An aspartate on an exposed helix, flanked by alanines and a tyrosine, marked this site on the target, a type II toxin-antitoxin system HicB family antitoxin from Pseudomonadota. Everything concluded here about binding came from computed structures and outcomes, with nothing measured.

Target sequence: MDILKYKDYEGTAEIDMKRAICRGKILFINDLVTYEAQTPAELQAAFNAAVDDYLQTCKSLGRQPQKSLKGQFNVRMPPALHKAAAVRAAEENASLNDVVVRAVDAFLSVPAPQKSRQRAA

Starting nanobody (VHH), numbered sequentially along the chain: QVQLQESGGGLVQPGGSLRLSCAASGRTFSTNGLSWFRQAPGKEREFVAVAYRSSGTFFYADSVQGRFTVSRDDAKNTVYLQMNSLKPEDTAVYYCAIDRKTDEDEPEWYWGQGTQVTVSA

Here is the predicted structure of the unmutated complex.
């Protein structure tokens, strides 16, 4: 299933076989916002409505809507990797944060592997 | 004019469950959500959850995710808050509320009378 997009928010698209419906949730925020639709064709509209409902609820609550991602997160890594990254940062007169950002950027420059191999021919 | 009446509160042991009800009368079933809030002693009133009738959207505060579920019975004009795995921290007066949104900048909350939930050994 693909990622739904609307107004700088992303959401999942899943099939609930038990209830015979489509559903999803808004990604990359701490608030839990879910949506449902009867068919996949309707799910994009349900997601758009959920985003609009979330924004309206935040307005009614007098709080700012959470951004999809803030650019901050916690990372845990093996001690040896942590030390190597810190050494590299020192060698380049840069922060450990700079090293991690560049590494993630480099990784993302490579397209994600295809998941389906049905057309192995 | 909307009237909101909560019920179902009471004393419950930690780990227990309660189901709160909010009966609405005079309320239009528009795109406005019907919300649950709570206020613990000495604390400000806080958002718990909202259910949107027309869009299938459900939105939960982080503190209650996975433990609380909001549902509707439109035939009875009633919204429910199912509270599971209750903790002493959930002790509060629970209110249902609707933002009677106009074209104004500020929300116009309409509140029920509240129902007391007490979680203690």
């Amino acid at each position: 299933m693909d990622i739904l997009k609307y107004k700088d928010y992303e959401g999942t698209a899943e099939i609930d076989m038990k209830r015979a419906i489509c559903r999803g949730k808004i990604l990359f925020i701490n608030d839990l916002v879910t949506y449902e639709a009867q068919t996949p064709a309707e799910l994009q509209a349900a997601f758009n409505a959920a985003v609009d409902d979330y924004l309206q609820t935040c307005k009614s609550l007098g709080r700012q809507p959470q951004k999809s991602l803030k650019g901050q997160f916690n990372v845990r890594m093996p001690p040896a990797l942590h030390k190597a990254a810190a050494v590299r940062a020192a060698e380049e007169n840069a922060s450990l944060n700079d090293v991690v950002v560049r590494a993630v950027d480099a990784f993302l420059s490579v397209p994600a592997p295809q998941k389906s191999r049905q057309r192995a021919a | 004019q909307v009237q909101l009446q909560e019920s179902g509160g009471g004393l419950v042991q930690p780990g227990g469950s309660l189901r709160l009800s909010c009966a609405a009368s005079g309320r239009t079933f528009s795109t406005n959500g019907l919300s649950w809030f709570r206020q613990a002693p000495g604390k400000e009133r806080e958002f718990v959850a909202v259910a949107y009738r027309s869009s299938g959207t459900f939105f939960y505060a982080d503190s209650v995710q996975g433990r609380f579920t909001v549902s509707r019975d439109d035939a009875k004009n009633t919204v429910y808050l199912q509270m599971n795995s209750l903790k002493p921290e959930d002790t509060a007066v629970y209110y249902c509320a609707i933002d009677r949104k106009t074209d104004e900048d500020e929300p116009e909350w309409y509140w029920g009378q509240g129902t007391q939930v007490t979680v203690s050994a």

That aspartate, target Asp53, initially hydrogen-bonded to the binder's CDR2 residues Tyr52 and Thr57. Binder Phe58 and Tyr60 paired backbones with the neighbouring target strand, Phe59 spanned strand and helix, and CDR3 met target Ser60. Each trial altered the reference, the best binder so far. Residues below are the binder's unless labelled as the target's.

## Trial 1: Positions 99 and 107

Asp99Glu + Pro107Glu probably left the binder holding the target less tightly, as modelled. Both original CDR3 residues had rested against target Ser60, with Asp99 also hydrogen-bonding to it. The variant could not be placed reliably, so its contacts offered no explanation.

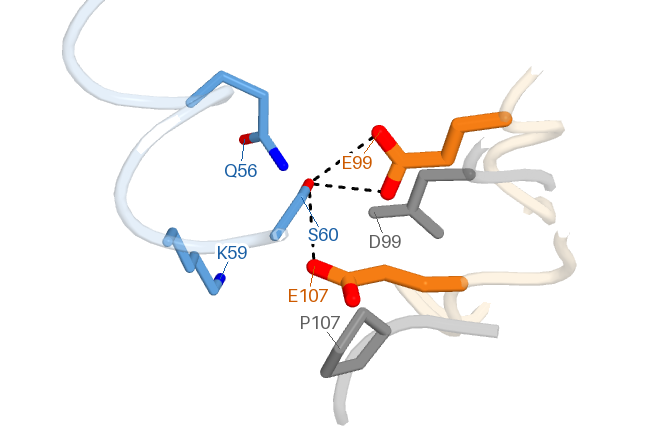
Asp99Glu + Pro107Glu, with old side chains gray, new ones orange, and target Gln56, Lys59 and Ser60 blue. The close-ups each come from a single predicted structure, whose polar contacts are dashed; the text goes by what most predictions agree on, which may be fewer bonds.

## Trial 2: Positions 57 and 104

In predicted binding, the Thr57Ala + Glu104Asp variant was improved, and it became the reference. Thr57 had contacted target Ala50 and Asp53; alanine gave up the Asp53 hydrogen bond and settled against target Tyr35 and Ala50. A methyl group plausibly suited this nonpolar patch better. Position 104 made no lasting contact in either form.

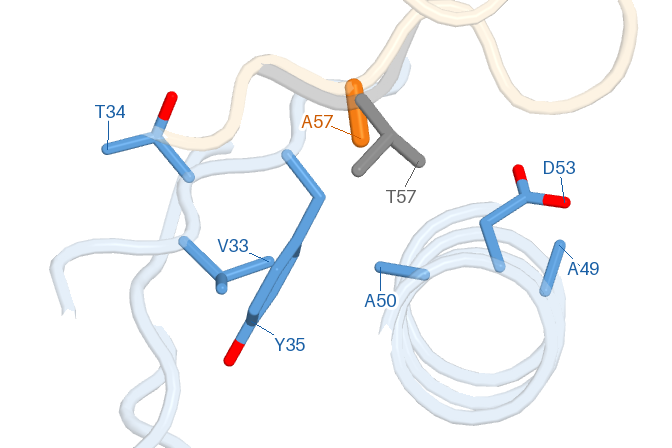
Thr57Ala beside target Tyr35, Ala50 and Asp53.

## Trial 3: Positions 32 and 54

Following Asn32Gly + Ser54Pro, the binder was predicted to bind more weakly. Asn32 in CDR1 had grazed target Gln56 and Ser60, and Ser54 in CDR2 had grazed target Asp53. Neither replacement held a contact. Glycine loosens a backbone and proline restricts it, so loop shape may also have suffered.

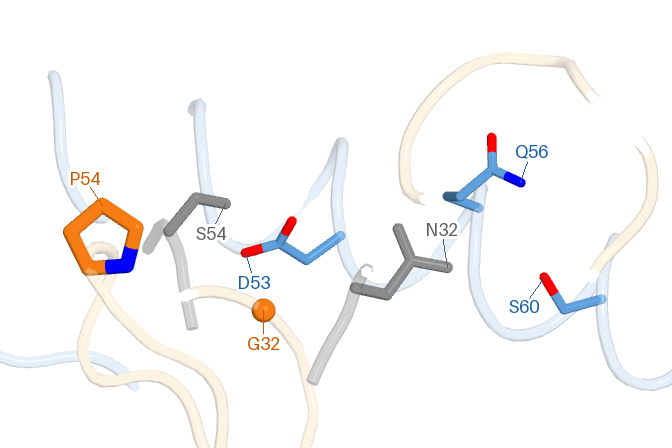
Asn32Gly + Ser54Pro near target Asp53, Gln56 and Ser60.

## Trial 4: Positions 52 and 55

The Tyr52Asn + Ser55Trp form was expected to grip the target far less tightly. Tyr52 had packed against and hydrogen-bonded to target Asp53 and Thr57, while Ser55 touched target Ala49 and bonded to target Asp53. No dependable pose emerged; ring loss, added bulk or both could have been responsible.

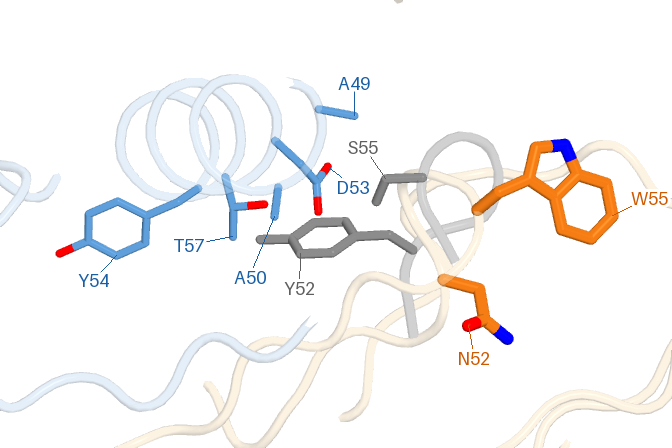
Tyr52Asn + Ser55Trp near target Ala49, Asp53 and Thr57.

## Trial 5: Positions 59 and 107

Phe59Val + Pro107Gln probably left binding much weaker, according to the prediction. Phe59 had reached target Asp31, Val33, Tyr54 and Thr57, whereas valine reached only Val33. Gln107 merely brushed target Gln56 and Ser60, and Lys101 came near the like-charged target Lys59. Lost packing and repulsion may both have contributed.

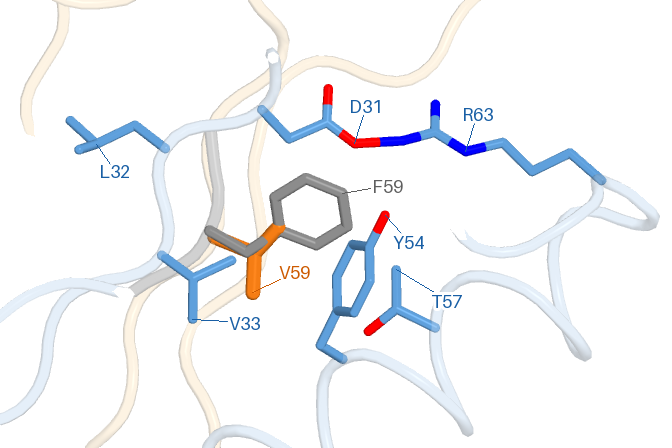
Phe59Val among target Asp31, Val33, Tyr54 and Thr57.

## Trial 6: Positions 52 and 109

Binding-wise, the Tyr52Val + Trp109Tyr variant was predicted to be severely impaired, and its placement was uncertain. Trp109 had only skimmed target Ser60 and Leu61 in the reference. Removing the ring and hydroxyl of Tyr52 from the target helix therefore seemed the likelier cause, though it was not isolated.

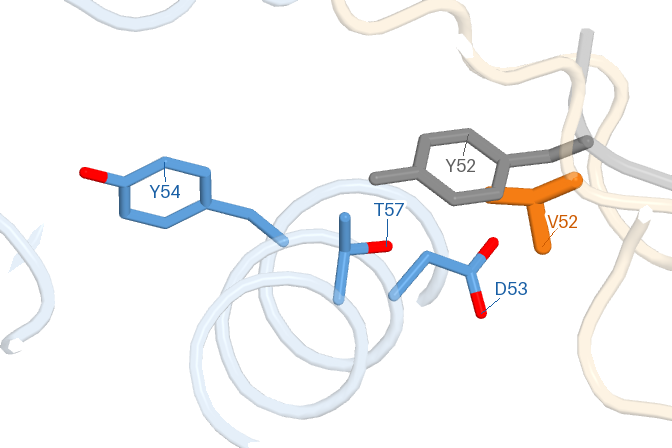
Tyr52Val beside target Asp53, Tyr54 and Thr57.

## Trial 7: Positions 32 and 58

Following Asn32Ser + Phe58Thr, modelled binding was far weaker, with no trustworthy pose. Asn32 had made only glancing contact, and Phe58 had bonded to target Thr34 backbone to backbone. Threonine could in principle do the same, so the contacts did not explain the loss.

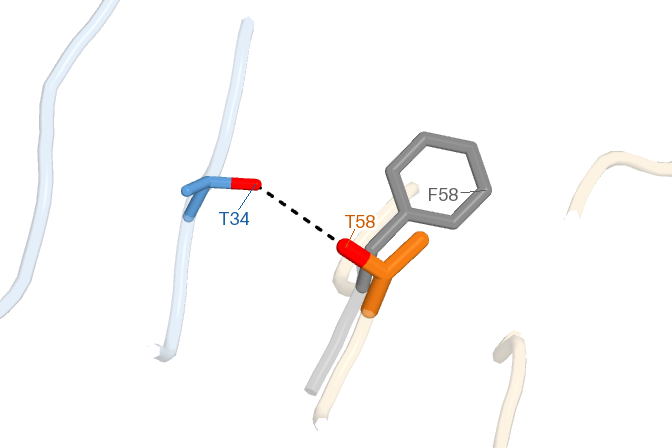
Phe58Thr opposite target Thr34.

## Trial 8: Positions 55 and 57

The Ser55Thr + Ala57Thr form was computed to grip less tightly. Thr55 preserved serine's contacts with target Ala49 and Asp53. Thr57 regained its hydrogen bond to target Asp53 but left target Tyr35, suggesting that the bond did not repay the lost fit.

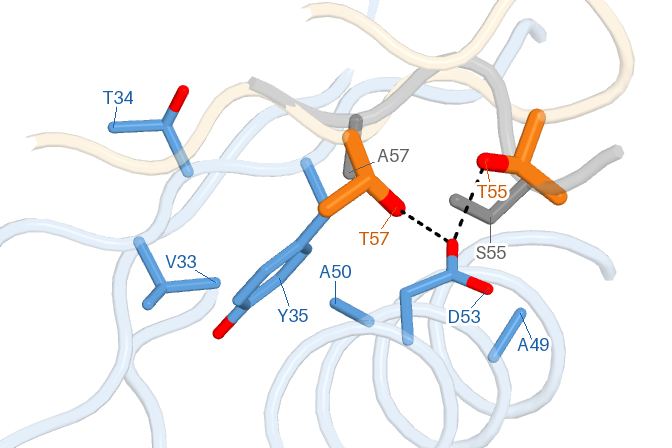
Ser55Thr + Ala57Thr near target Tyr35, Ala49, Ala50 and Asp53.

## Trial 9: Positions 59 and 105

Phe59Val + Asp105Glu probably loosened the binder's modelled hold. Valine again touched only target Val33, and Glu105 lost the salt bridge that Asp105 had made with target Lys59. As in the earlier Phe59Val variant, Ala57 parted from target Tyr35, hinting that the phenyl ring helped seat CDR2.

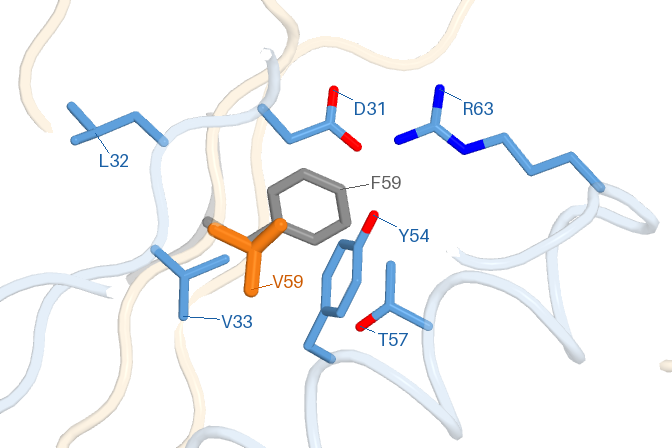
Phe59Val near target Val33, Tyr54 and Thr57.

## Trial 10: Positions 52 and 59

In computed binding, the Tyr52Asp + Phe59Asn variant was greatly impaired. Small polar groups replaced the rings that had covered the target helix, and no reliable pose resulted. Besides sacrificing packing, Asp52 may have been repelled by target Asp53.

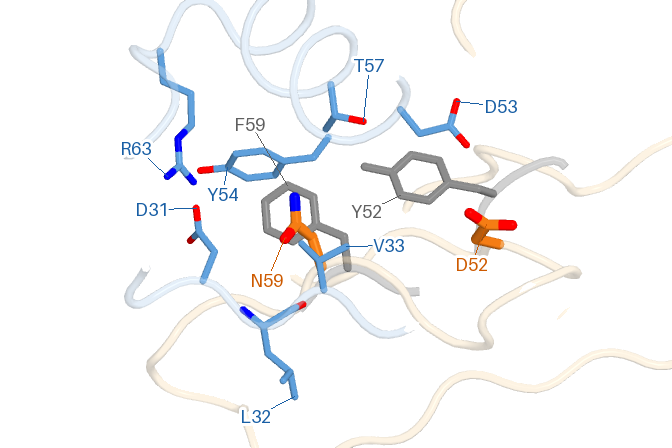
Tyr52Asp + Phe59Asn laid onto the earlier design's pose, near target Val33, Asp53, Tyr54 and Thr57.

## Trial 11: Position 57

Following Ala57Thr alone, the binder was expected to bind more weakly. Threonine again exchanged packing on target Tyr35 for a hydrogen bond to target Asp53, and Ser55 lost touch with target Ala49. With Asp104 retained, this reversal isolated the preference for alanine, probably a matter of closer nonpolar fit.

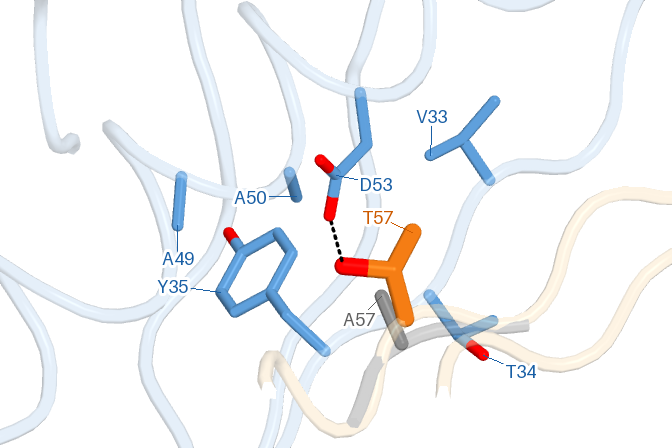
Ala57Thr beside target Tyr35, Ala50 and Asp53.

## Trial 12: Position 55

The Ser55Asn form gripped less tightly in the prediction. Where serine had engaged target Ala49 and Asp53, asparagine met target Ala46 and paired backbones with target Glu36. Ala57 also left target Ala50, so the larger side chain appeared to displace the loop.

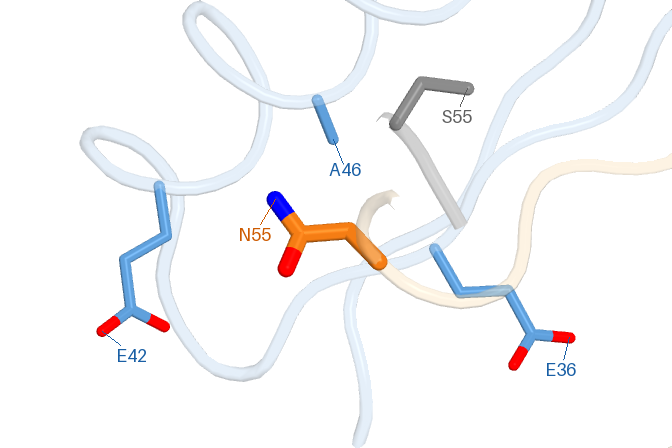
Ser55Asn near target Glu36, Glu42 and Ala46, with the old binder laid onto the new pose.

## Trial 13: Positions 32 and 55

Asn32Tyr + Ser55Tyr probably left the binder far less tightly attached, as computed. Tyr32 found no stable partner. Tyr55 abandoned target Ala49 and Asp53 to lie along target Glu36, Ala37 and Gln38, forming new hydrogen bonds, while Ala57 lost target Tyr35. The new contacts apparently could not replace the original seating.

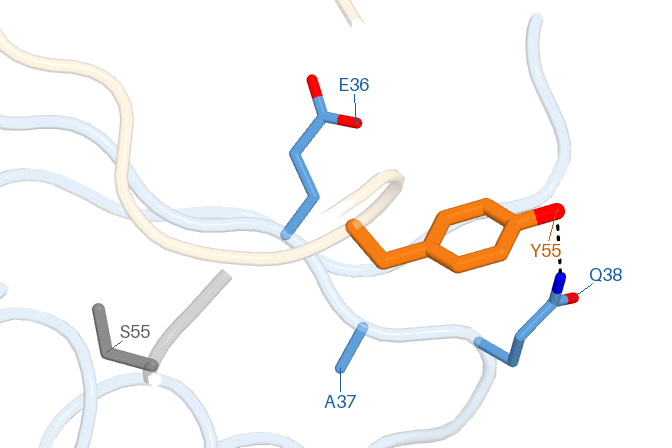
Ser55Tyr near target Glu36, Ala37 and Gln38, with the old binder laid onto the new pose.

## Trial 14: Position 52

Binding-wise, the Tyr52Trp variant was predicted to be improved, and it became the reference. Tryptophan lost tyrosine's hydrogen bond to the target Asp53 backbone but kept one to target Thr57, and extended the packing to target Val33, Ala50 and Tyr54. Ser55 also gained contacts with target Ala50 and Asp53. The broader indole probably filled the space between strand and helix more completely.

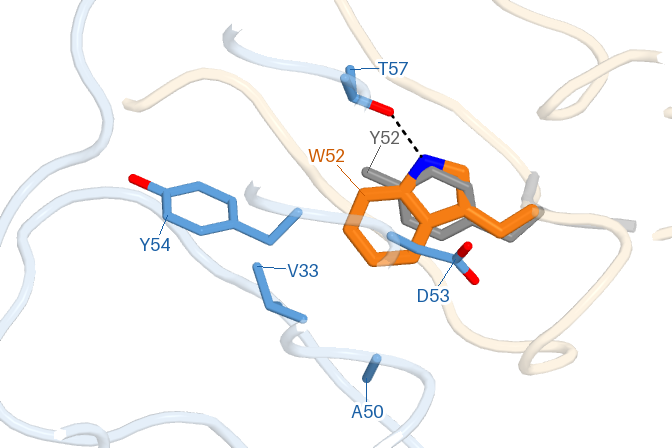
Tyr52Trp among target Val33, Ala50, Asp53, Tyr54 and Thr57.

## Trial 15: Positions 99 and 101

Following Asp99Val + Lys101Ile, the binder was modelled to bind more strongly, and both substitutions entered the reference. Val99, like aspartate, only brushed target Ser60; Ile101 grazed target Gln56 and Ser60, where lysine had made no lasting contact. Elsewhere, Asn32 gained a hydrogen bond to target Asp53, and Asp62 met target Asn30. Removing charges at the rim may have eased desolvation or reshaped CDR3, but neither substitution could be credited separately.

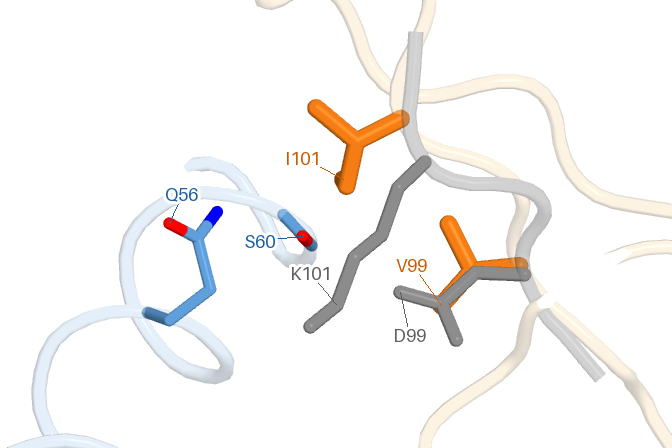
Asp99Val + Lys101Ile near target Gln56 and Ser60.

## Trial 16: Position 105

The Asp105Glu form was expected to grip about as tightly as the reference, which was kept. The longer side chain lost the salt bridge to target Lys59, suggesting that this charge pair contributed little in this background.

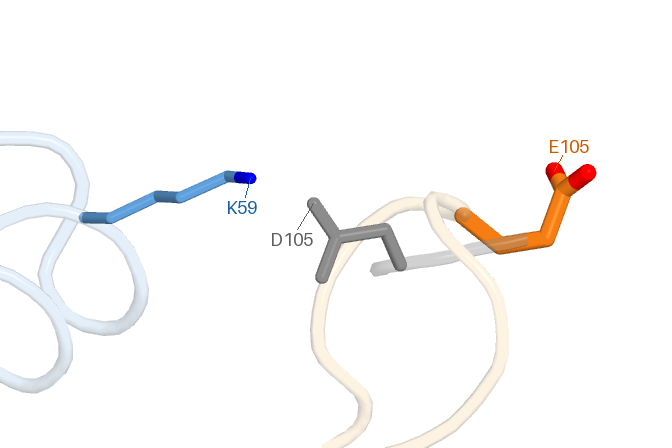
Asp105Glu beside target Lys59.

## Trial 17: Positions 57 and 58

Ala57Thr + Phe58Leu probably left the binder with a much weaker hold, by prediction. Leu58 kept the backbone bond to target Thr34, but Thr57 again traded target Tyr35 for Asp53. Trp52 lost target Val33 and Tyr54, and Asn32 lost its hydrogen bond, so the pair seemed to unseat its neighbours.

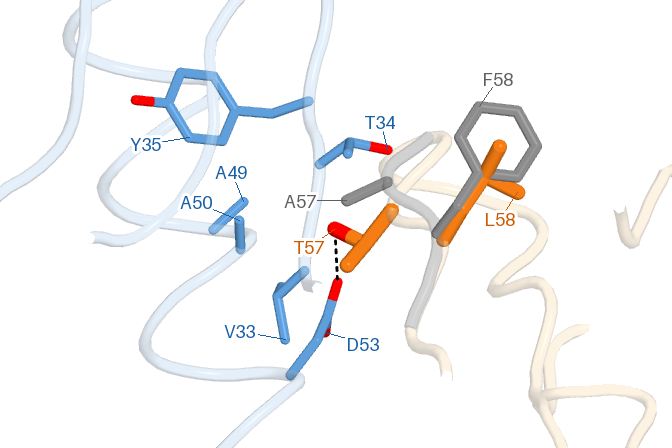
Ala57Thr + Phe58Leu near target Thr34, Tyr35, Ala50 and Asp53.

## The resulting design

The best design came from trial 15 and carried Tyr52Trp + Thr57Ala + Asp99Val + Lys101Ile + Glu104Asp. Its predicted binding was far better than the starting nanobody's, with a confidently modelled interface.

Final sequence: QVQLQESGGGLVQPGGSLRLSCAASGRTFSTNGLSWFRQAPGKEREFVAVAWRSSGAFFYADSVQGRFTVSRDDAKNTVYLQMNSLKPEDTAVYYCAIVRITDDDEPEWYWGQGTQVTVSA

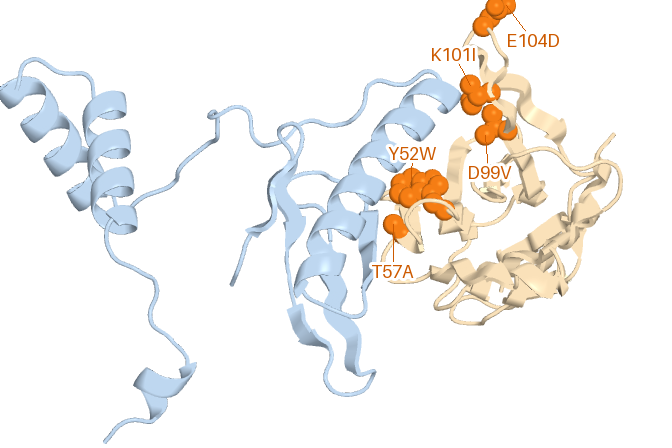
The final complex, with the target pale blue, the binder pale orange and side chains that differ from the start as orange spheres.

The predictions favored an interface carried by CDR2, with broad aromatic packing from Trp52 and Phe59 between the target's strand and helix. Beside these they favored small residues: alanine at 57 against target Tyr35 and Ala50, and serine at 55 bonding to target Asp53. Phe58 and Tyr60 supplied backbone pairing, while framework Phe37 and Phe47 covered target Leu61. In CDR3, nonpolar residues at 99 and 101 were favored as a pair, and the salt bridge from 105 appeared dispensable.

The predictions disfavored threonine at 57 and every variant that shrank 52 or 59, enlarged 55, or replaced Asn32 or Phe58, although most of those changes were tested only in pairs. At this site they tended to reward close packing above an added hydrogen bond.